The target is the pyocin genes transcriptional regulator PrtN, and the binder is a nanobody, numbered sequentially along the chain shown.

Target: MPRQETVELVYRIFGDVLVPLEQVRERWFRNLNKENFSKALACGRIALPVTTLDDSHKAMQFVALDHLAAYVDQRANQAG
Starting nanobody: EVQLVESGGGLVQAGGSLRLSCVASGIDVRYHKIAWYRQPPGNERDWVATIKGDELYYADSVKGRFTVSRDNAKNTLYLQMNSLEPEDTATYYCWDNASNIWGQGTLVTVSS

This is the structural model for those sequences.
């Protein structure tokens, strides 16, 4: 479970419970182009689940806000 | 509730082999994307390998030495680690993509 403080701060950044994948990339993963970011998520190299709201192969992709917060907490703890 | 429990870690000499287990409950390993990660002492948690159905992905640093397999009857993933090197020393975790759940980890120490 991510810390509540982290959830609140990430919500202030993105303003949504489901954040479009491109917004996540633009904010936190600009070092990866769209194709490479998508591949890293798909193969599990970046530990962020991707959510879609329909079964279409063109379905818009999102990351859940609580998963973004959990990711931040996990990365922030690596110095301990 | 989703739980992942790693086991099989221990002390092994360089060049040796070790098999880790990840026992899952609350999910069906046949239909989930599950990855192995490792965290060397004092370092970031690094991706090692992923299994999704019949698709297998490996980090370049472990290709040819590590193999992921699945036992559907036991709802368990295995990480077979061969030709171990001191650089493989780490706590190994499994991670379920859909639930975003991590196991507690199992420590592998490779001595020279």
């Amino acid at each position: 479970m991510p810390r509540q403080e982290t959830v609140e701060l990430v919500y202030r950044i993105f303003g949504d419970v489901l954040v479009p994948l491109e917004q996540v990339r633009e904010r936190w993963f600009r070092n990866l182009n769209k194709e490479n970011f998508s591949k890293a998520l798909a193969c599990g190299r970046i530990a962020l689940p991707v959510t879609t709201l329909d079964d279409s192969h063109k379905a818009m992709q999102f990351v859940a806000l609580d998963h973004l917060a959990a990711y931040v907490d996990q990365r922030a703890n690596q110095a301990g | 509730e989703v739980q992942l429990v790693e086991s099989g870690g221990g002390l092994v000499q360089a060049g040796g082999s070790l098999r880790l287990s990840c026992v899952a409950s609350g999910i069906d390993v046949r239909y989930h994307k599950i990855a192995w990660y490792r965290q060397p002492p004092g370092n970031e948690r690094d991706w090692v390998a992923t299994i999704k159905g019949d698709e297998l992905y490996y980090a370049d640093s472990v290709k040819g030495r590590f193999t992921v397999s699945r036992d559907n009857a036991k709802n368990t993933l295995y990480l077979q680690m061969n030709s171990l090197e001191p650089e493989d020393t780490a706590t190994y975790y499994c991670w379920d993509n859909a639930s975003n759940i991590w196991g507690q980890g199992t420590l592998v120490t490779v001595s020279s």

Structures and rankings alike were computed here; no affinity was measured, so each outcome below is a prediction.

Change: Tyr31Asn. Residue 31 sat in CDR1 of the binder, and in the starting model its tyrosine made no steady contact with the target. Predicted effect on the binder's hold on the target: tighter, by a plain margin. The new asparagine made no steady contact either, so the contacts do not explain the gain. Asn31 was carried forward into the template.

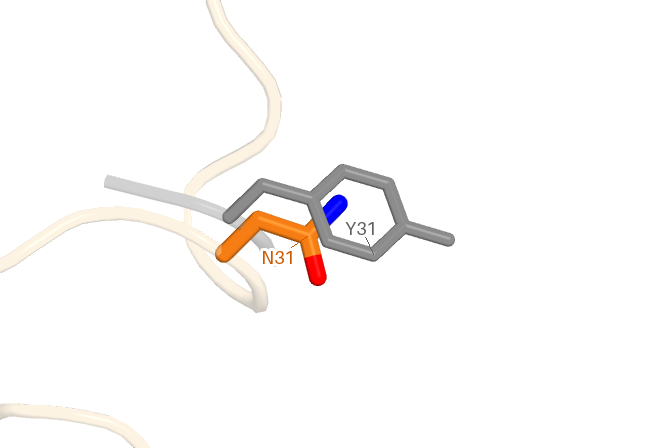
Tyr31Asn, with the old side chain in gray and the new one in orange; target residues are blue in these close-ups, but none lies near enough to be drawn here. The close-ups each come from a single predicted structure, whose polar contacts are dashed; the text goes by what most predictions agree on, which may be fewer bonds.

The next step was Tyr57Leu, in CDR2. The tyrosine had rested against the target's Cys43, an interaction of side-chain surface rather than of hydrogen bonds. It would seem, from the prediction, that Tyr57Leu left affinity for the target about where it was. Leucine kept the contact with Cys43, perhaps because it too is a sizeable hydrophobic side chain. With no gain to carry forward, the template kept Tyr57.

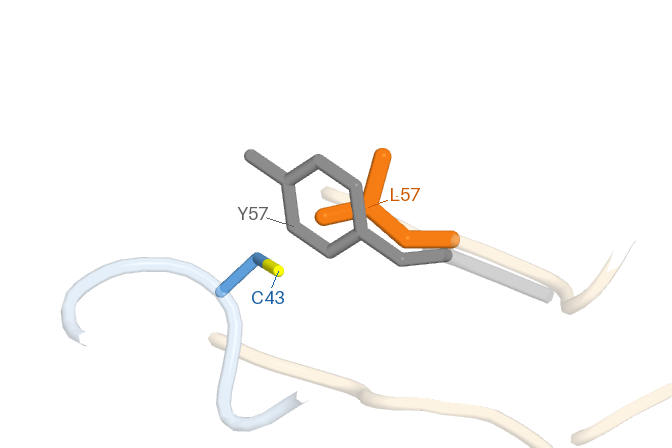
Tyr57Leu beside the target's Cys43.

The third step was Thr50Asn, also in CDR2. In the template, the threonine side chain hydrogen-bonded to the backbone of the target's Cys43 and lay against that same residue. With Thr50Asn installed, the nanobody was predicted to prove a far inferior binder. The model offered no reliable placement of the variant on the target, so its new contacts cannot be described. Asparagine is also polar, but it is larger than threonine, and the likely problem was fit in a close-packed spot. The template kept Thr50.

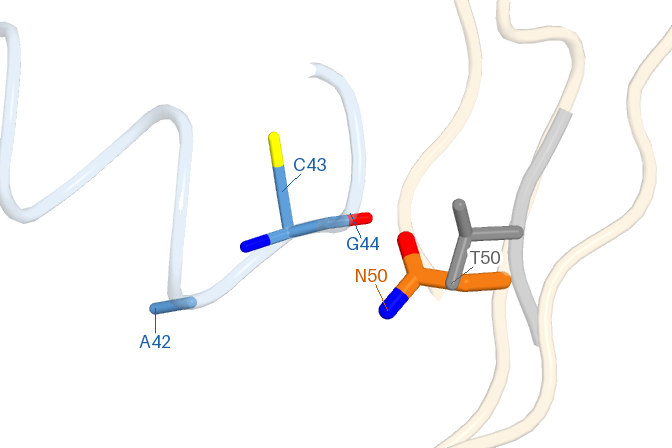
Thr50Asn with the target's Ala42, Cys43 and Gly44.

Change: Lys33Leu together with Asn97Ile. In CDR1, the Lys33 side chain hydrogen-bonded to the backbone of the target's Leu41 and Ala42 and lay against Ala42. In CDR3, Asn97 made only slight contact with the target's Leu48 and Pro49. Predicted effect on the binder's hold on the target: much looser. No trustworthy bound arrangement emerged. Both substitutions replaced a polar side chain with a greasy one, which may have cost the lysine's hydrogen bonds, but the step could not show which change did the harm. Neither was kept.

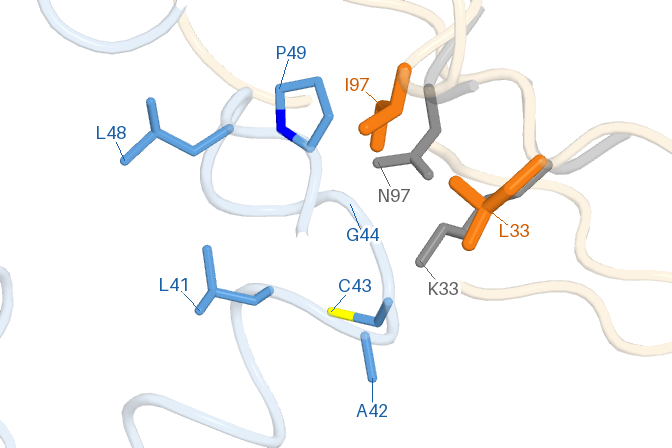
Lys33Leu and Asn97Ile, laid onto the earlier design's pose, with the target's Leu41, Ala42, Cys43, Gly44, Leu48 and Pro49.

Asn100Gly came next, in CDR3. The asparagine had nestled against the target's Pro49 and His67, touching both a loop and a helix. It would seem, from the prediction, that Asn100Gly left affinity for the target far lower. The variant's position on the target could not be modelled reliably. Glycine has no side chain with which to fill the space beside Pro49 and His67, and that loss is the probable reason. The template kept Asn100.

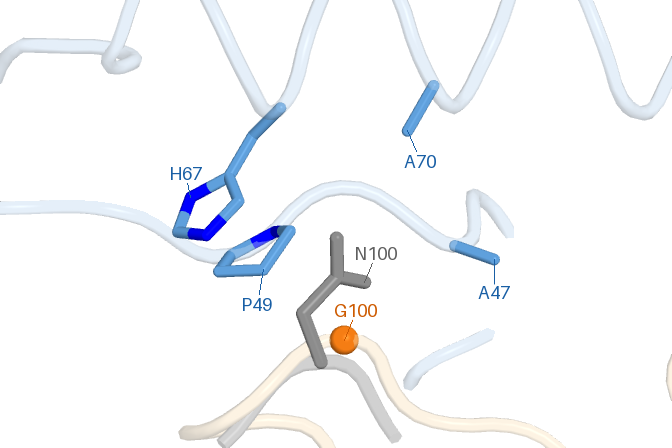
Asn100Gly with the target's Ala47, Pro49, His67 and Ala70.

The following step was Trp95Leu, in CDR3. In the template, this tryptophan covered the target's Ala47 and Pro49, small and nonpolar residues of an exposed loop. With Trp95Leu installed, the nanobody was predicted to prove a far inferior binder. Again the model gave no dependable pose. Leucine is hydrophobic, but it is smaller than tryptophan and lacks its broad aromatic face, so it probably could not cover the same surface. The template kept Trp95.

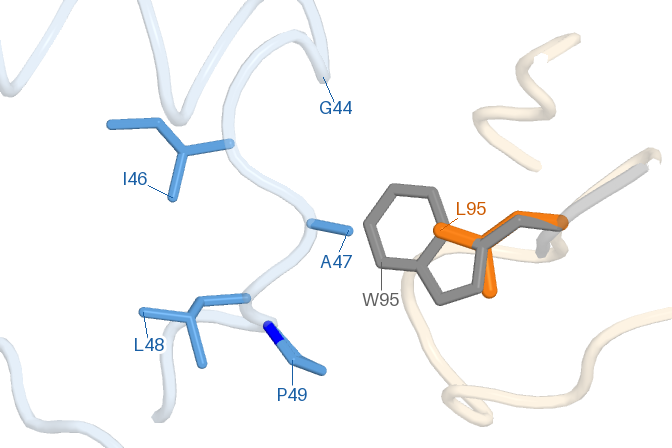
Trp95Leu with the target's Gly44, Ile46, Ala47, Leu48 and Pro49.

Change: Tyr57Ser. This step returned to the CDR2 position whose tyrosine lay against the target's Cys43. Predicted effect on the binder's hold on the target: looser, by a plain margin. Serine kept only a marginal contact with Cys43. Elsewhere, Trp95 picked up contact with the target's Leu48, while Lys33 lost its hydrogen bond to the backbone of Leu41. Serine is small and polar, and the likely cost was the hydrophobic bulk that both tyrosine and leucine had supplied. The template kept Tyr57.

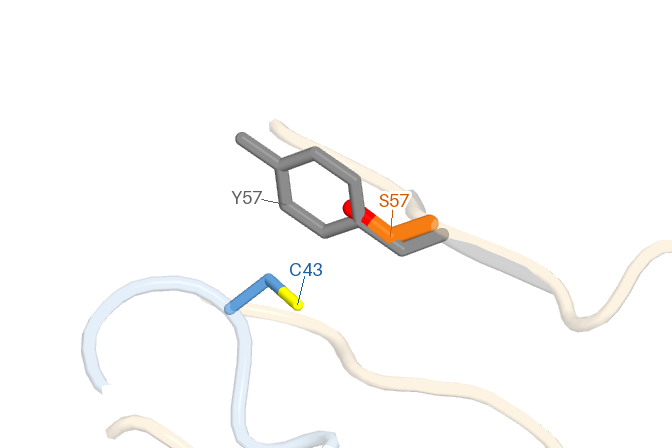
Tyr57Ser beside the target's Cys43.

Asn97Glu was the next substitution, in CDR3. The asparagine only grazed the target's Leu48 and Pro49. It would seem, from the prediction, that Asn97Glu left affinity for the target plainly higher. The glutamate settled more fully against Pro49, probably because its side chain is longer. The binder's Trp47 also gained contact with the target's Gly44, and Trp95 with Leu48. There was a price: the binder's Arg45 lost its contact with the target's Gln74 and its backbone hydrogen bond to Arg75. Glu97 joined Asn31 in the template.

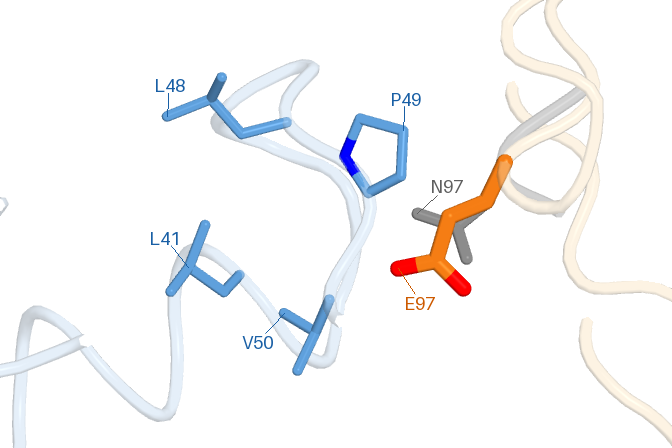
Asn97Glu with the target's Leu41, Leu48, Pro49 and Val50.

The next step paired Lys33Glu with Trp95Lys. The Lys33 side chain hydrogen-bonded to the backbone of the target's Leu41 and Ala42, while Trp95 lay across Ala47, Leu48 and Pro49. With Lys33Glu and Trp95Lys installed, the nanobody was predicted to prove a far inferior binder. No credible bound pose was found. One substitution reversed a charge and the other put a charge where an aromatic ring had met a largely nonpolar patch. The second change fits the earlier loss with leucine at position 95, but the pair left the blame unassigned. The template kept Lys33 and Trp95.

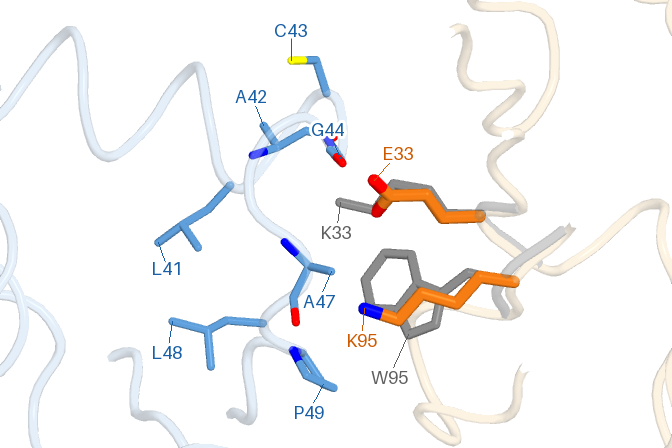
Lys33Glu and Trp95Lys, laid onto the earlier design's pose, with the target's Leu41, Ala42, Cys43, Gly44, Ala47, Leu48 and Pro49.

Change: Tyr57Gly. The tyrosine still lay against the target's Cys43 in the updated template. Predicted effect on the binder's hold on the target: much looser. The model could not settle the variant on the target. Glycine took away the whole side chain, so the contact with Cys43 was probably lost, in keeping with the weaker result for serine. The template kept Tyr57.

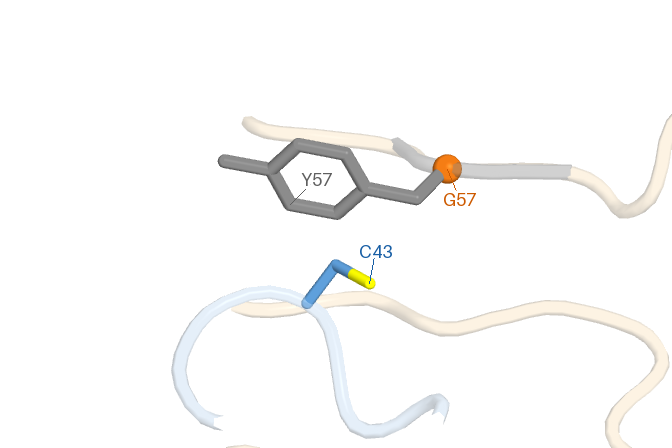
Tyr57Gly, laid onto the earlier design's pose, beside the target's Cys43.

Asn100Phe followed, testing a large aromatic side chain where asparagine touched the target's Pro49 and His67. It would seem, from the prediction, that Asn100Phe left affinity for the target far lower. Yet phenylalanine kept both of those contacts and added Ala70 and Gln74, and the binder's Arg45 regained its backbone hydrogen bond to the target's Arg75. Against this, the Tyr37 side chain lost hydrogen bonds to the backbone of the target's Arg45 and Ala47, and Glu44 lost contact with Gln78. The extra bulk probably disturbed the neighboring framework contacts. The template kept Asn100.

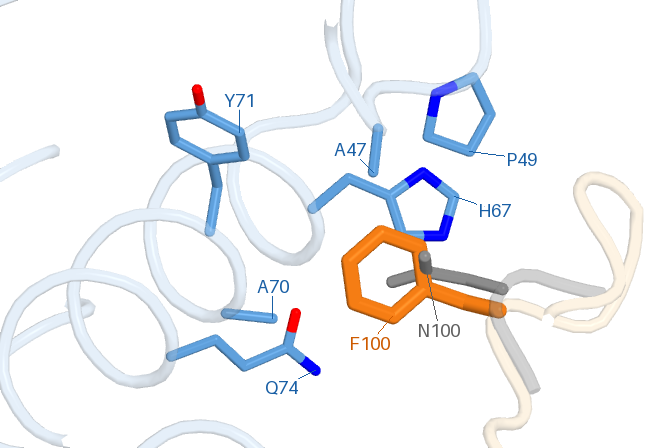
Asn100Phe with the target's Ala47, Pro49, His67, Ala70, Tyr71 and Gln74.

The next step was Tyr57Asn, at the CDR2 residue facing the target's Cys43. With Tyr57Asn installed, the nanobody was predicted to prove a far inferior binder. No reliable pose was available to show what asparagine touched. It is polar and smaller than tyrosine, so it was probably a poor substitute for hydrophobic bulk against Cys43. The template kept Tyr57.

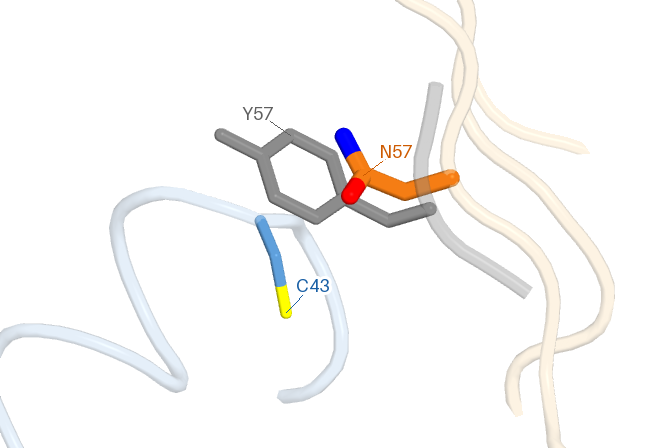
Tyr57Asn beside the target's Cys43.

Change: Thr50Val. The threonine side chain hydrogen-bonded to the backbone of the target's Cys43 and also lay against that residue. Predicted effect on the binder's hold on the target: much looser. The variant could not be placed with any assurance. Valine is close to threonine in size but has no hydroxyl, so the missing hydrogen bond is the likeliest reason. The template kept Thr50.

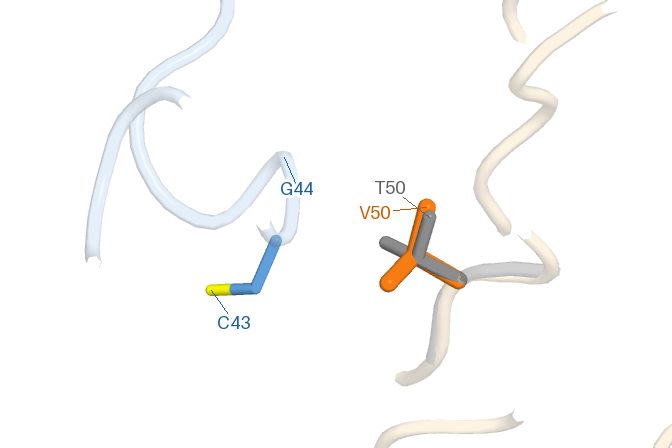
Thr50Val, laid onto the earlier design's pose, with the target's Cys43 and Gly44.

Tyr57Phe came next. It kept the aromatic ring that met the target's Cys43 and removed only the hydroxyl. It would seem, from the prediction, that Tyr57Phe left affinity for the target about where it was. Phenylalanine held the same contact with Cys43, which suggests that the hydroxyl mattered little there. With no gain, the template kept Tyr57.

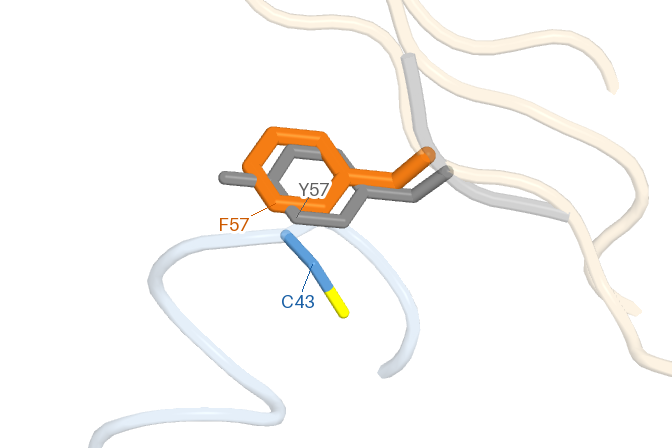
Tyr57Phe beside the target's Cys43.

The following step was Trp95Tyr, exchanging one aromatic residue for another where tryptophan covered the target's Ala47, Leu48 and Pro49. With Trp95Tyr installed, the nanobody was predicted to prove a far inferior binder. The model gave no firm view of the new contacts. Tyrosine's ring is smaller than tryptophan's and carries a polar hydroxyl, so it probably covered this patch less well. The template kept Trp95.

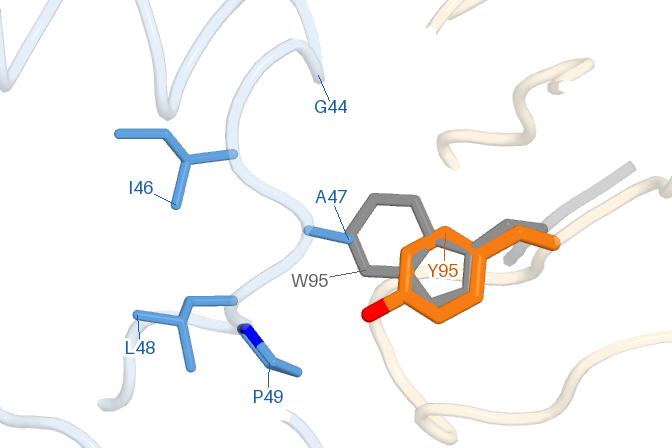
Trp95Tyr with the target's Gly44, Ile46, Ala47, Leu48 and Pro49.

Change: Lys33Leu together with Tyr57Phe. The Lys33 side chain hydrogen-bonded to the backbone of the target's Leu41 and Ala42, and Tyr57 lay against Cys43. Predicted effect on the binder's hold on the target: tighter, by a plain margin. Leu33 gave up those hydrogen bonds but settled against Cys43 and Gly44, and Phe57 kept its place on Cys43. The Glu97 side chain gained a hydrogen bond to the backbone of the target's Val50, while Trp47 lost contact with Cys43 and Gly44. Since Tyr57Phe alone had changed little on this same template, the gain probably needed Leu33, perhaps through added hydrophobic contact. Both substitutions were carried forward.

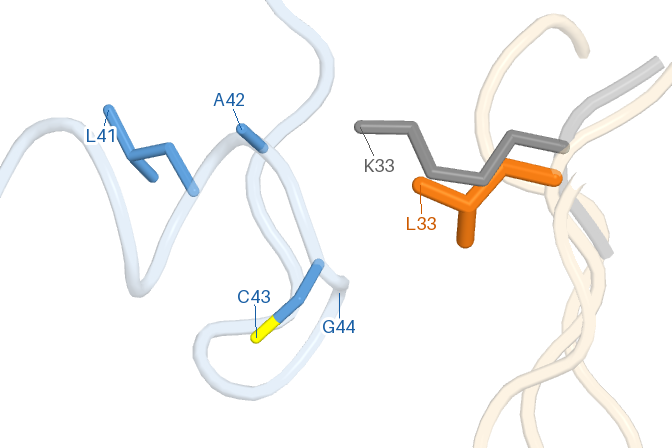
Lys33Leu with the target's Leu41, Ala42, Cys43 and Gly44.

The next step paired Trp95Phe with Asn100Val. Trp95 covered the target's Ala47, Leu48 and Pro49, and Asn100 touched Pro49 and His67. It would seem, from the prediction, that Trp95Phe and Asn100Val left affinity for the target plainly lower. Phe95 touched only Ala47, whereas Val100 kept both of the asparagine's contacts. The binder's Arg45 gained a hydrogen bond to the target's Gln74, but Glu97 lost its bond to the backbone of Val50. The smaller ring at 95 may explain the lost coverage, though the pair did not isolate it. The template stayed as it was.

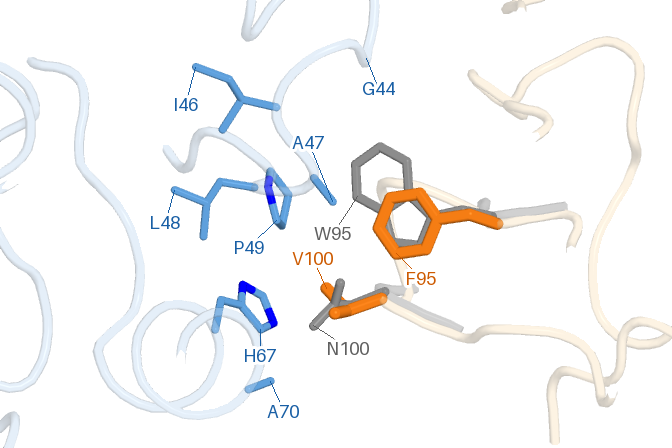
Trp95Phe and Asn100Val with the target's Gly44, Ile46, Ala47, Leu48, Pro49, His67 and Ala70.

The best design overall was therefore the template carrying Tyr31Asn, Lys33Leu, Tyr57Phe and Asn97Glu, predicted to bind far better than the starting nanobody.

Final nanobody: EVQLVESGGGLVQAGGSLRLSCVASGIDVRNHLIAWYRQPPGNERDWVATIKGDELFYADSVKGRFTVSRDNAKNTLYLQMNSLEPEDTATYYCWDEASNIWGQGTLVTVSS

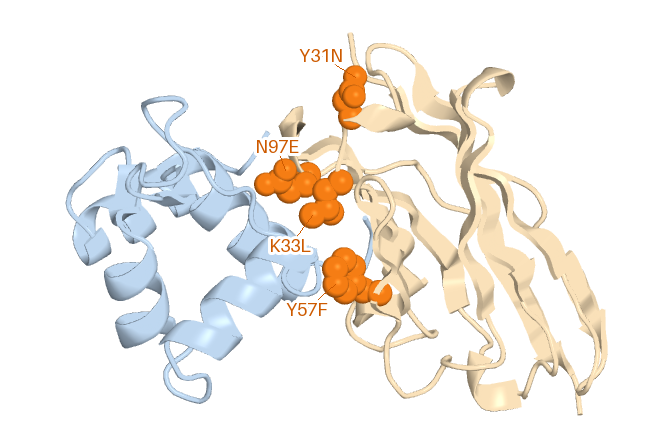
The whole final complex, with the target in pale blue, the binder in pale orange and the side chains that differ from the start as orange spheres.

For this target, the predictions favored a binder that covers the loop from Gly44 to Val50 and reaches the helix residues beside it. Position 95 called for tryptophan against Ala47, Leu48 and Pro49: leucine and tyrosine each failed alone, and lysine and phenylalanine fared badly in pairs. Position 50 called for threonine, small and able to hydrogen-bond to the backbone of Cys43; neither valine nor asparagine replaced it.

Position 57 needed hydrophobic bulk against Cys43. Tyrosine, phenylalanine and leucine were roughly interchangeable, while serine, asparagine and glycine were best avoided. Position 100 favored asparagine; glycine and phenylalanine were both much worse, and valine was tried only alongside a change at 95. Position 97 favored glutamate, near Pro49 and Val50.

Position 33 deserves more caution. Leucine did well beside Phe57 and Glu97 but badly when paired with Ile97, so its value may depend on its neighbors. The benefit of Asn31 had no visible explanation in the contacts. In the framework, Tyr37 hydrogen-bonded to the loop backbone and Glu44 formed a salt bridge with the target's Arg75. Neither was varied, but the predictions gave good reason to preserve both.